Single replacements in an antibody Fv modelled against a DUF6898 protein

The target, a DUF6898 domain-containing protein from Alphaproteobacteria: MAVGKGEYIIEFVPVGNSMKVSVFDTETLTEVSIVGPVKASRLDLQKTAIQKMHYVLEKNKAEKIRAAQREPNKKRGIIV

The starting antibody Fv: VH: QVQLQESGPGLVKPSETLSLTCTVSGFSVSDFNVHWVRQAPGKGLEWLGVIFKNGNTRYNTPFTSRLTISVDTSKNQFSLKLSSVTAADTAVYYCARAKKLAWDHWGQGTLVTVSS VL: EIVLTQSPDFQSVTPKEKVTITCRASQSVDKSLHWYQQKPDQSPKLLIKHASTLQSGIPSRFSGSGSGTDFTLTINSLEAEDAATYYCQQSSSLPLTFGQGTKLEIK

This is the structural model for those sequences.
């Protein structure tokens, strides 16, 4: 599935024996990160991080749909 | 239409702070990411950093200790400050608007010369 | 850091000829590669985005191709106004980087 074609920026940050890989979706301002072994393939880490981004974006989209379907709380004035 | 325009002093003394503004029109500063790029005379383009539409920033590694990019939404302006400048910071400075990570509008650029 | 290497650095060309400029990335950038044109004393102008998508307002004689590490900008029938320096730029990972530029001149 060709999701996020040219929409993501990736950042690799070594932290000791670990690699923090961050994915930024500049359209939604969503950021996700994973941590993996510093010696692991950067391509594999990137793929994993992008998979997490897709999951988070779909989760957020589903939450917005559910929120839009609920009735708004009715405001009632409280006079003090 | 969409316009970006850099402004600031043309001459800055070594060890001082270079301060530039990028005044924009034709789009909301809260809707687009803006990048800063520079070009030393006769040289290629160098990315300095980005300010995302939520106000977060990321800087190119050599500049992380000296560079600040900010936005003033009330003035439709982005700002760049580069501290402790040397002759190596002499360049034309550009601001550019990003759309899906491609920079579709650029300012005209402003030359900053670092000289005593 | 992803290094972009353009070839050639310089080319003197005759109008109406086909021009090809290459950009090779040190790591895969997938399709996150963009091409800019810069004429003397002007700011860069976006030509091609995401490897192969022509930017609005750019003449159809410009085209881009490639994915991964090898990319090409093609000008199918060079015009005099195309004399400029051309840069590739990747947006796949931080820091964002440019190629060193390819200068085209008219014979």
């Amino acid at each position: 599935m060709a999701v996020g074609k040219g929409e993501y920026i990736i950042e690799f940050v070594p932290v000791g024996n670990s690699m923090k890989v961050s994915v930024f979706d500049t359209e939604t301002l969503t950021e996700v990160s994973i941590v993996g072994p510093v010696k692991a393939s950067r391509l594999d880490l990137q793929k994993t991080a992008i998979q997490k981004m897709h999951y988070v974006l779909e989760k957020n989209k589903a939450e917005k749909i559910r929120a839009a379907q609920r009735e708004p709380n009715k405001k009632r004035g409280i006079i003090v | 239409q969409v316009q970006l325009q850099e402004s600031g002093p043309g001459l800055v003394k070594p060890s001082e702070t270079l301060s530039l503004t990028c005044t924009v029109s034709g789009f909301s500063v809260s809707d687009f990411n803006v990048h800063w790029v520079r070009q030393a005379p006769g040289k290629g383009l160098e990315w300095l950093g980005v300010i995302f539409k939520n106000g977060n920033t990321r800087y190119n590694t050599p500049f992380t200790s000296r560079l600040t990019i900010s936005v003033d939404t009330s003035k439709n302006q982005f700002s760049l400050k580069l501290s402790s400048v040397t002759a190596a910071d002499t360049a034309v400075y550009y601001c550019a608007r990003a759309k899906k990570l491609a920079w579709d509008h650029w300012g005209q650029g402003t030359l900053v010369t670092v000289s005593s | 850091e992803i290094v972009l290497t353009q070839s050639p650095d310089f080319q003197s060309v005759t109008p109406k000829e086909k021009v090809t400029i290459t950009c090779r990335a040190s790591q895969s950038v997938d399709k996150s590669l963009h091409w800019y044109q810069q004429k003397p004393d002007q700011s860069p102008k976006l030509l091609i985005k995401h490897a192969s998508t022509l930017q609005s307002g750019i003449p159809s004689r410009f085209s881009g191709s490639g994915s991964g590490t090898d990319f090409t900008l093609t000008i199918n029938s060079l015009e005099a106004e195309d004399a400029a320096t051309y840069y590739c730029q990747q947006s796949s990972s931080l820091p964002l980087t440019f190629g060193q530029g390819t200068k085209l001149e008219i014979k």

The site centred on a target strand running from Tyr8 to Phe12, with the loop residues Lys5 to Glu7 leading into it. It also took in Phe24, Leu29 and Glu31 on strands, Thr26 and Glu27 in a loop, and Gln46 on a helix. Below, antibody residues carry H: or L: for the heavy or light chain and are numbered sequentially along each chain, while target residues have no prefix. All structures and outcomes were computed, so however plausible, they remain predictions without measurement.

In the starting model, CDR-H3 laid H:Leu101 across Glu7, Tyr8, Ile9 and Thr26, and paired H:Lys100 with Glu7. CDR-H2 covered Thr26, Glu27 and Leu29 and reached Glu11, while CDR-L3 made backbone hydrogen bonds with Ile10. This design served as the current lead until a mutant outranked it.

L:S91A ranked worse than the starting design. L:Ser91, in CDR-L3, only grazed Tyr8 and Ile9, and the alanine mutant could not be placed reliably on the target. The hydroxyl may have supported the loop's shape, but the contacts did not explain the loss.

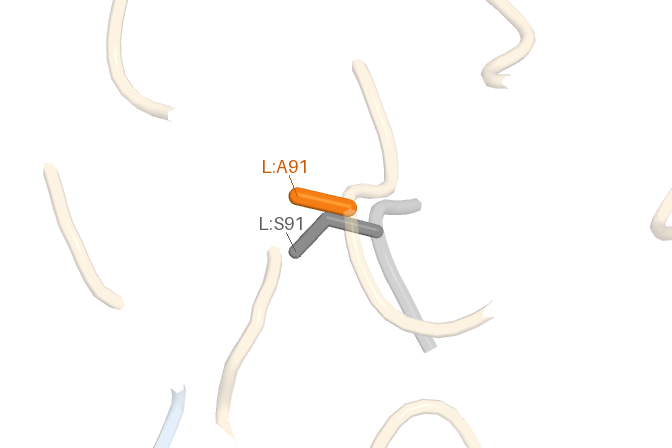
L:S91A, with the old side chain in gray and the new in orange; target residues, blue in close-ups, are too distant to appear here. Only one of the repeated predictions is pictured each time, with dashes for its possible hydrogen bonds; only those that persist from model to model count as bonds in the text.

The calculation disfavored H:R58G. The CDR-H2 arginine had formed a salt bridge with Glu11, and the glycine mutant gave no trustworthy binding arrangement. Glycine both removes the side chain and loosens the backbone, and either could have been responsible.

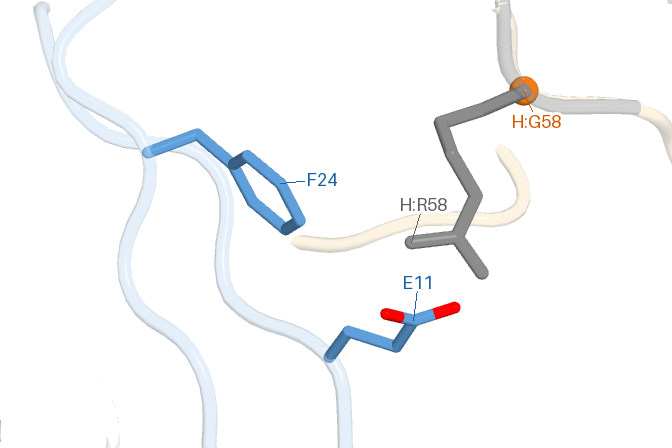
H:R58G, laid onto the earlier design's pose, with target Glu11 and Phe24.

H:N33S left the ranking about where it was. H:Asn33, in CDR-H1, brushed Thr26 and Leu29, whereas the shorter serine made no lasting contact. In this background there was apparently little to lose.

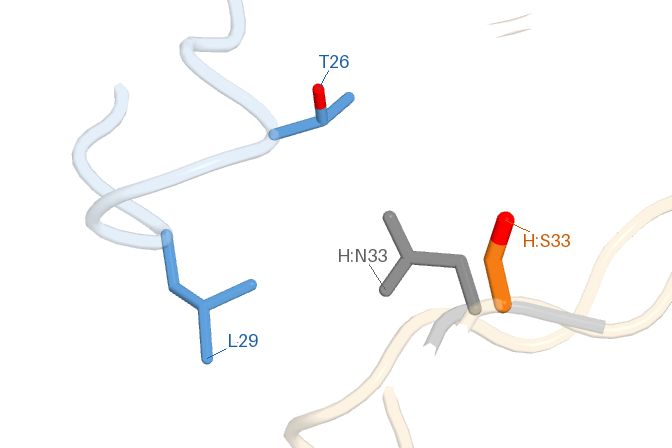
H:N33S beside target Thr26 and Leu29.

L:H50Y ranked level with the current lead. In CDR-L2, the histidine had rested against Gly6, which the tyrosine hardly reached. Elsewhere, H:Lys100 gained packing on Glu7 and a salt bridge with Glu27, while H:Leu101 came away from Thr26. These shifts may have cancelled out.

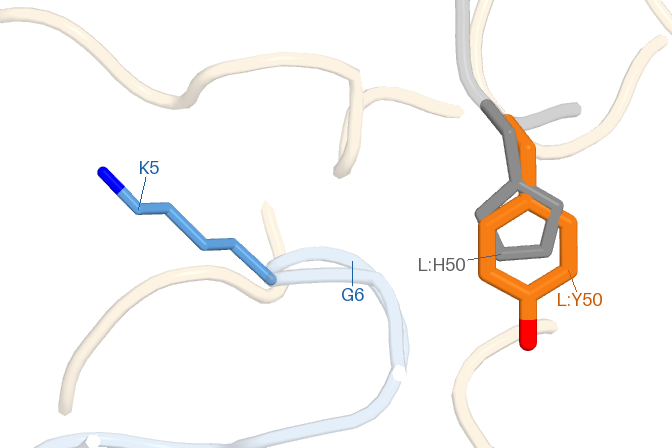
L:H50Y near target Lys5 and Gly6.

H:L101Y was disfavored. The leucine had sat among Glu7, Tyr8, Ile9 and Thr26, and with tyrosine the complex could not be modelled with confidence. A large, rigid ring probably fitted poorly in this central spot.

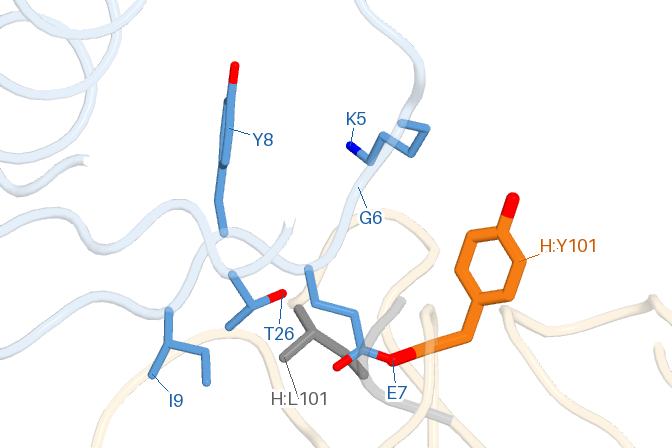
H:L101Y with target Lys5 through Ile9 and Thr26.

H:K53Q made no clear difference. The CDR-H2 lysine had hydrogen-bonded to the Glu27 backbone and lain against Glu27 and Leu29. Glutamine bonded to the Thr26 backbone instead and kept the Leu29 contact, while H:Phe52 gained Ile9 and H:Leu101 lost Thr26. A long polar side chain seemed sufficient here, even without a charge.

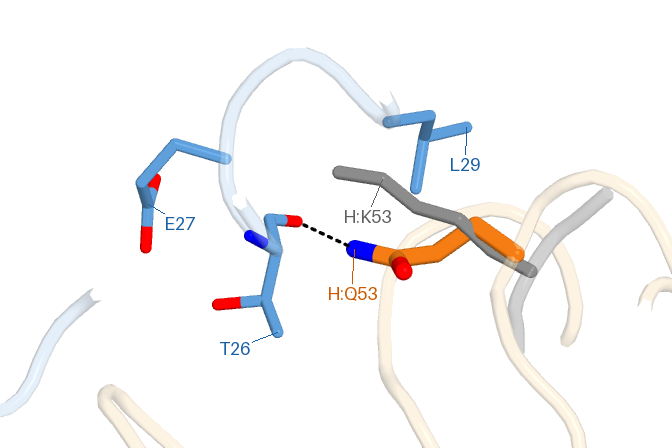
H:K53Q with target Thr26, Glu27 and Leu29.

The H:W103F mutant ranked worse. H:Trp103, in CDR-H3, had no persistent contact with the target, yet phenylalanine left the placement of the Fv uncertain. The tryptophan may have braced the loop or the pairing of the two chains, a role that target contacts would not reveal.

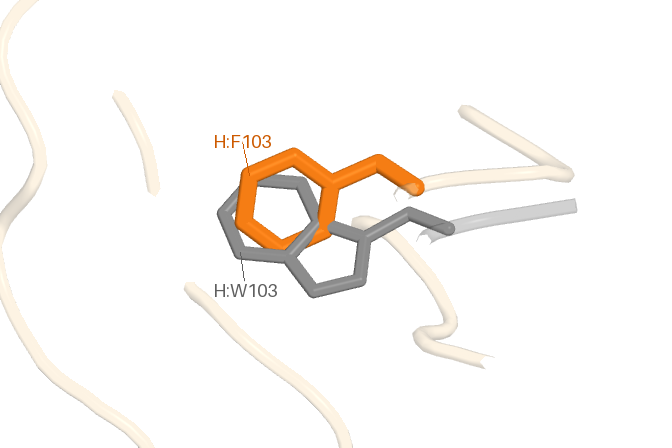
H:W103F, with no target residue near enough to draw.

L:S91N was neither favored nor disfavored. Asparagine skimmed Tyr8 and Ile9 as serine had, although H:Lys100 lost its salt bridge with Glu7 and H:Leu101 its contact with Tyr8. Taken with the alanine result, this suggested that a small polar group suited the position.

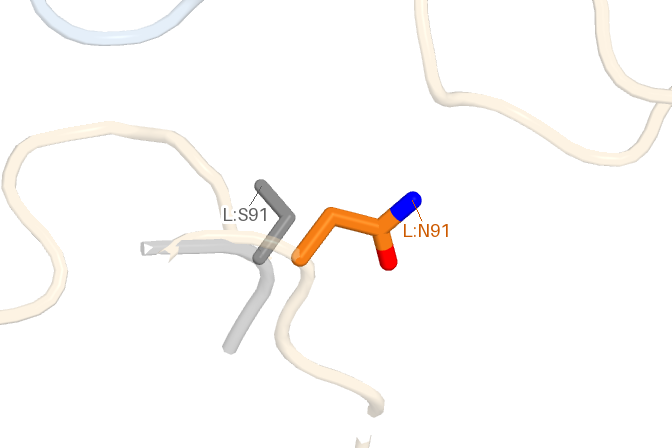
L:S91N, with no target residue within drawing range.

H:K100R ranked better and became the current lead. Arginine preserved the lysine's salt bridge with Glu7, and the residue now also lay against Glu27 and hydrogen-bonded to it through its own backbone. H:Phe52 picked up Phe24, while L:Ser93 lost its packing on Ile10 and L:Leu94 its backbone bond there. Engaging both acidic loops from one CDR-H3 position plausibly outweighed those losses.

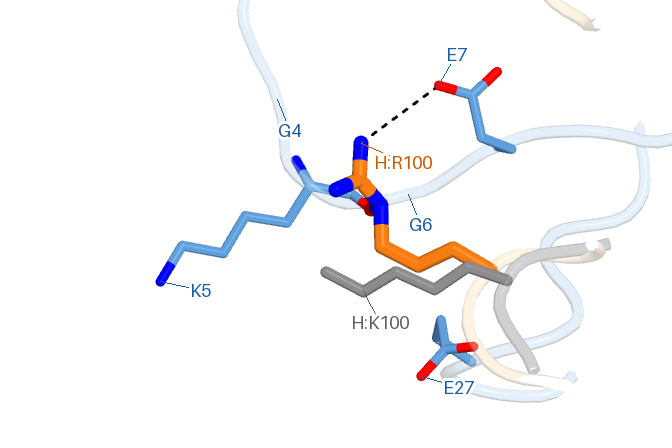
H:K100R with target Gly4 through Glu7 and Glu27.

H:L101F ranked far worse than the new lead. Leucine had been nestled against Glu7, Ile9 and Thr26, and no dependable model of the phenylalanine complex emerged. Since tyrosine had also been disfavored, the likely problem was the aromatic bulk they share.

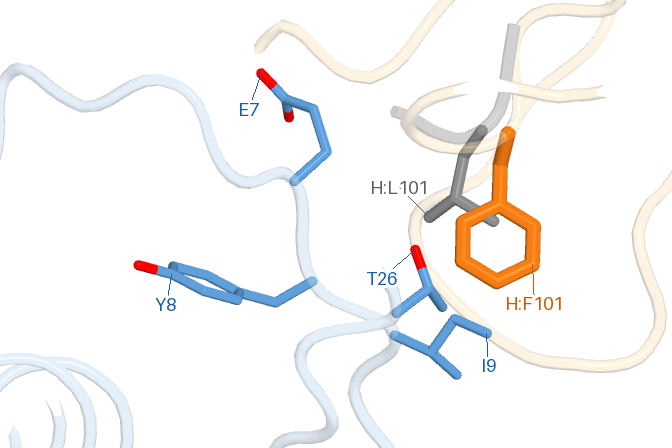
H:L101F, laid onto the earlier design's pose, with target Glu7, Tyr8, Ile9 and Thr26.

L:S32N was disfavored by the calculation. The CDR-L1 serine lightly touched Glu7, and asparagine made equally faint contact with Lys5 and Gly6. CDR-L3 recovered its Ile10 contacts and H:Arg58 gained a salt bridge with Glu31, but H:Arg100 let go of Glu27 and H:Asn33 lost a hydrogen bond that it made to the Thr26 backbone in the lead. The hold on that target loop may have mattered more than the gains.

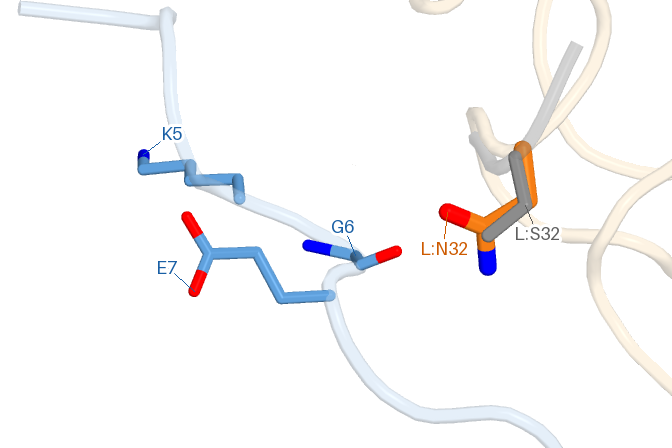
L:S32N near target Lys5, Gly6 and Glu7.

With H:N33H, the design ranked worse. Histidine kept the asparagine's bond to the Thr26 backbone and added packing on that residue, and contacts appeared elsewhere with Ile9, Ile10 and Glu31. However, H:Lys53 and H:Arg100 both stopped packing against Glu27, and the arginine's backbone bond to it disappeared. As in the previous mutant, new contacts did not seem to compensate for disturbing Glu27.

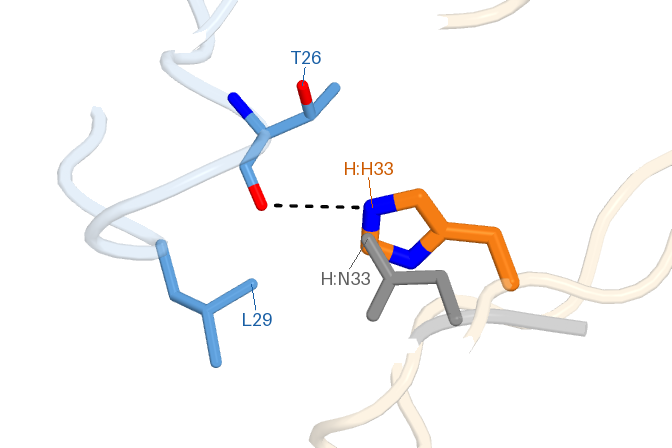
H:N33H beside target Thr26 and Leu29.

The calculation favored L:S93I, which joined H:K100R in the current lead. Serine had only grazed Ile10, whereas isoleucine settled against Phe12. L:Leu94 regained its backbone bond with Ile10 and its packing on Glu11, and H:Arg58 took over Phe24 from H:Phe52. The H:Asn33 bond to Thr26 and the H:Arg100 packing on Glu27 were lost, though the arginine's backbone bond was not. Covering an aromatic ring with a branched hydrophobic side chain probably drove the gain.

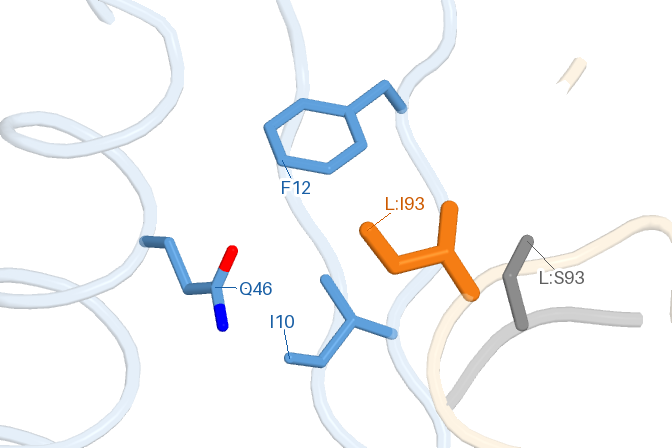
L:S93I with target Ile10, Phe12 and Gln46.

L:S92L ranked better and was carried forward. The serine already paired backbone to backbone with Ile10. Leucine retained that hydrogen bond and added packing on the same residue, with no contact changes elsewhere. The simplest reading was that a nonpolar side chain made use of hydrophobic surface that serine had left uncovered.

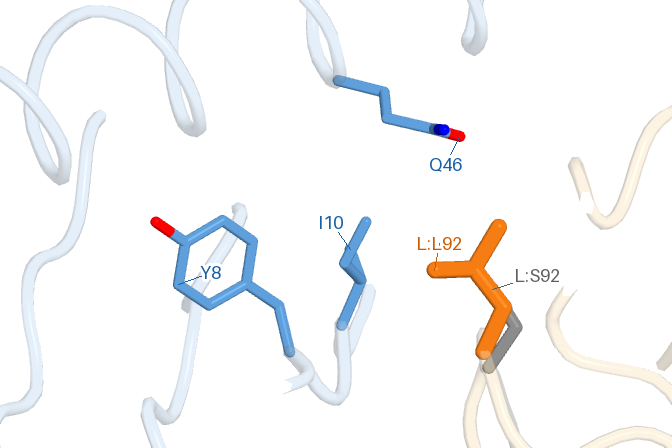
L:S92L with target Tyr8, Ile10 and Gln46.

H:K53R ranked about the same as the current lead and was not kept. Arginine reproduced the lysine's bond to the Glu27 backbone and its contact with Leu29, while L:His50 gained packing on Gly6. Lysine, glutamine and arginine thus looked interchangeable, perhaps because each offers a hydrogen-bond donor on a flexible stem.

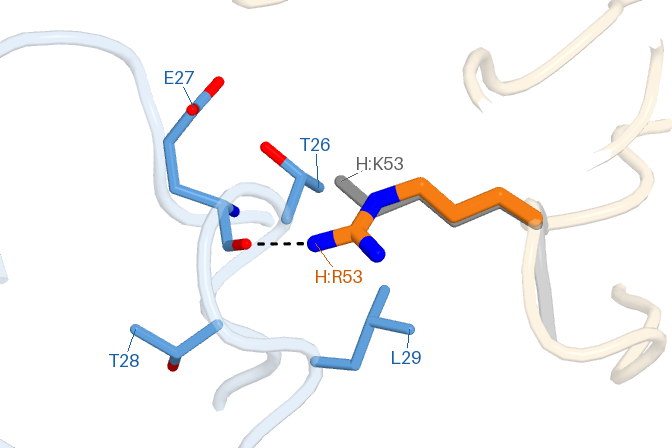
H:K53R with target Thr26 through Leu29.

H:L101N was favored and entered the current lead. Leucine had simply packed against Glu7, Ile9 and Thr26. Asparagine still packed against Ile9 and Thr26, and it added hydrogen bonds to Thr26 and to the backbones of Gly6 and Glu7. Around it, H:Asn33 bonded to the Thr26 backbone again and H:Arg100 gained its backbone bond and packing with Glu27, although H:Phe52 lost contact with Ile9. The spot appeared to suit a side chain near leucine's size that could also satisfy the polar groups lining it.

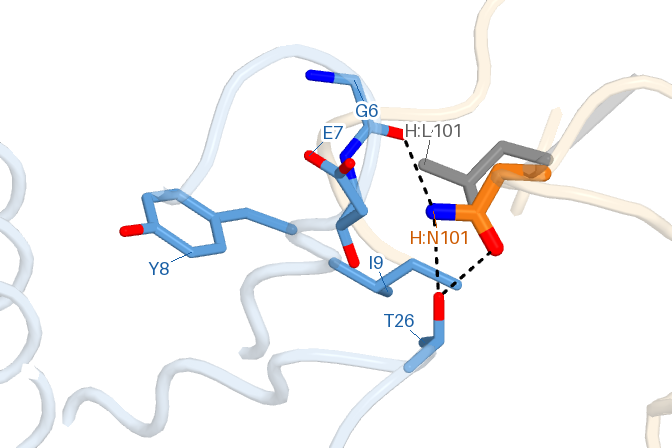
H:L101N with target Gly6 through Ile9 and Thr26.

The ranking was essentially unchanged by H:R58L, so arginine stayed. Leucine gave up the Glu11 salt bridge but still lay against Phe24. Meanwhile H:Phe52 gained Leu29 and H:Arg100 lost its salt bridge with Glu7. Set beside the glycine mutant, which was made in an earlier background, this suggested that side-chain body mattered more here than charge.

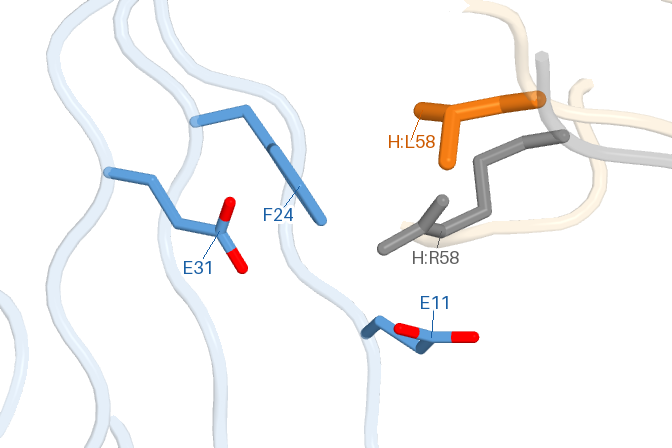
H:R58L with target Glu11, Phe24 and Glu31.

H:R100Y came out on a par with the current lead and was not adopted. Arginine had bonded to the Lys5 backbone and formed a salt bridge with Glu7. Tyrosine did neither, but it packed against Lys5, Glu7 and Glu27 and kept the backbone bond to Glu27, while H:Lys53 and H:Lys99 each gained a salt bridge with Glu27. Reaching both loops, as arginine and tyrosine did and the lysine in the starting model did not, may have been the useful feature.

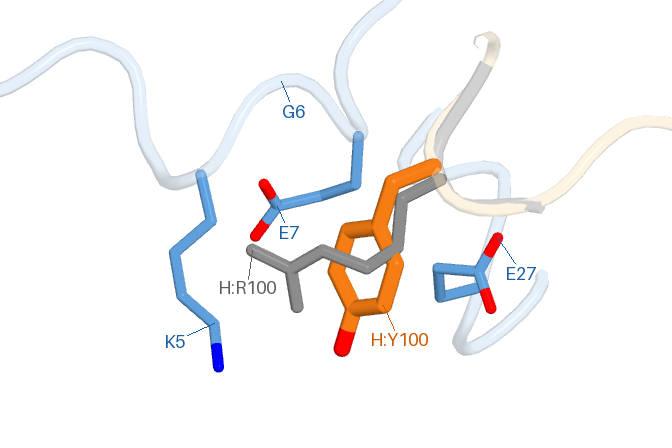
H:R100Y with target Lys5, Gly6, Glu7 and Glu27.

The best design overall was H:K100R + H:L101N + L:S92L + L:S93I. It ranked far better than the starting Fv, and its interface was predicted with confidence.

Its sequence: VH: QVQLQESGPGLVKPSETLSLTCTVSGFSVSDFNVHWVRQAPGKGLEWLGVIFKNGNTRYNTPFTSRLTISVDTSKNQFSLKLSSVTAADTAVYYCARAKRNAWDHWGQGTLVTVSS VL: EIVLTQSPDFQSVTPKEKVTITCRASQSVDKSLHWYQQKPDQSPKLLIKHASTLQSGIPSRFSGSGSGTDFTLTINSLEAEDAATYYCQQSLILPLTFGQGTKLEIK

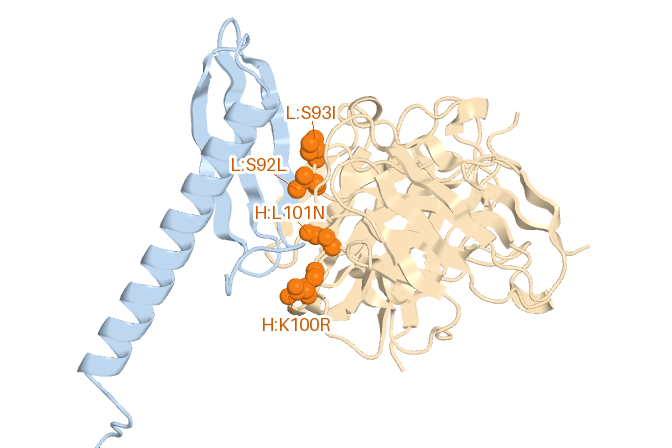
The whole final complex, with the target in pale blue, the Fv in pale orange and the side chains that differ from the start as orange spheres.

Against this target, the predictions favored a binder that met the strand with hydrophobic side chains and the loops with hydrogen bonds. Along the strand, that meant L:Leu92 on Ile10, L:Ile93 on Phe12 and L:Leu94 on Ile9 and Glu11, with the CDR-L3 backbone paired to Ile10. At the loops, it meant a compact polar H:Asn101 bonding to Gly6, Glu7 and Thr26, next to an arginine or tyrosine at H:100 spanning Glu7 and Glu27. In CDR-H2, a long polar side chain at H:53 and either arginine or leucine at H:58, over Phe24, were accepted, and individual salt bridges appeared dispensable despite the acidic site.

The predictions disfavored aromatic rings at H:101, glycine at H:58, and histidine at H:33 or asparagine at L:32, both of which loosened the modelled hold on Glu27. They also favored keeping H:Trp103 and a small polar residue at L:91, even though these had little or no contact with the target.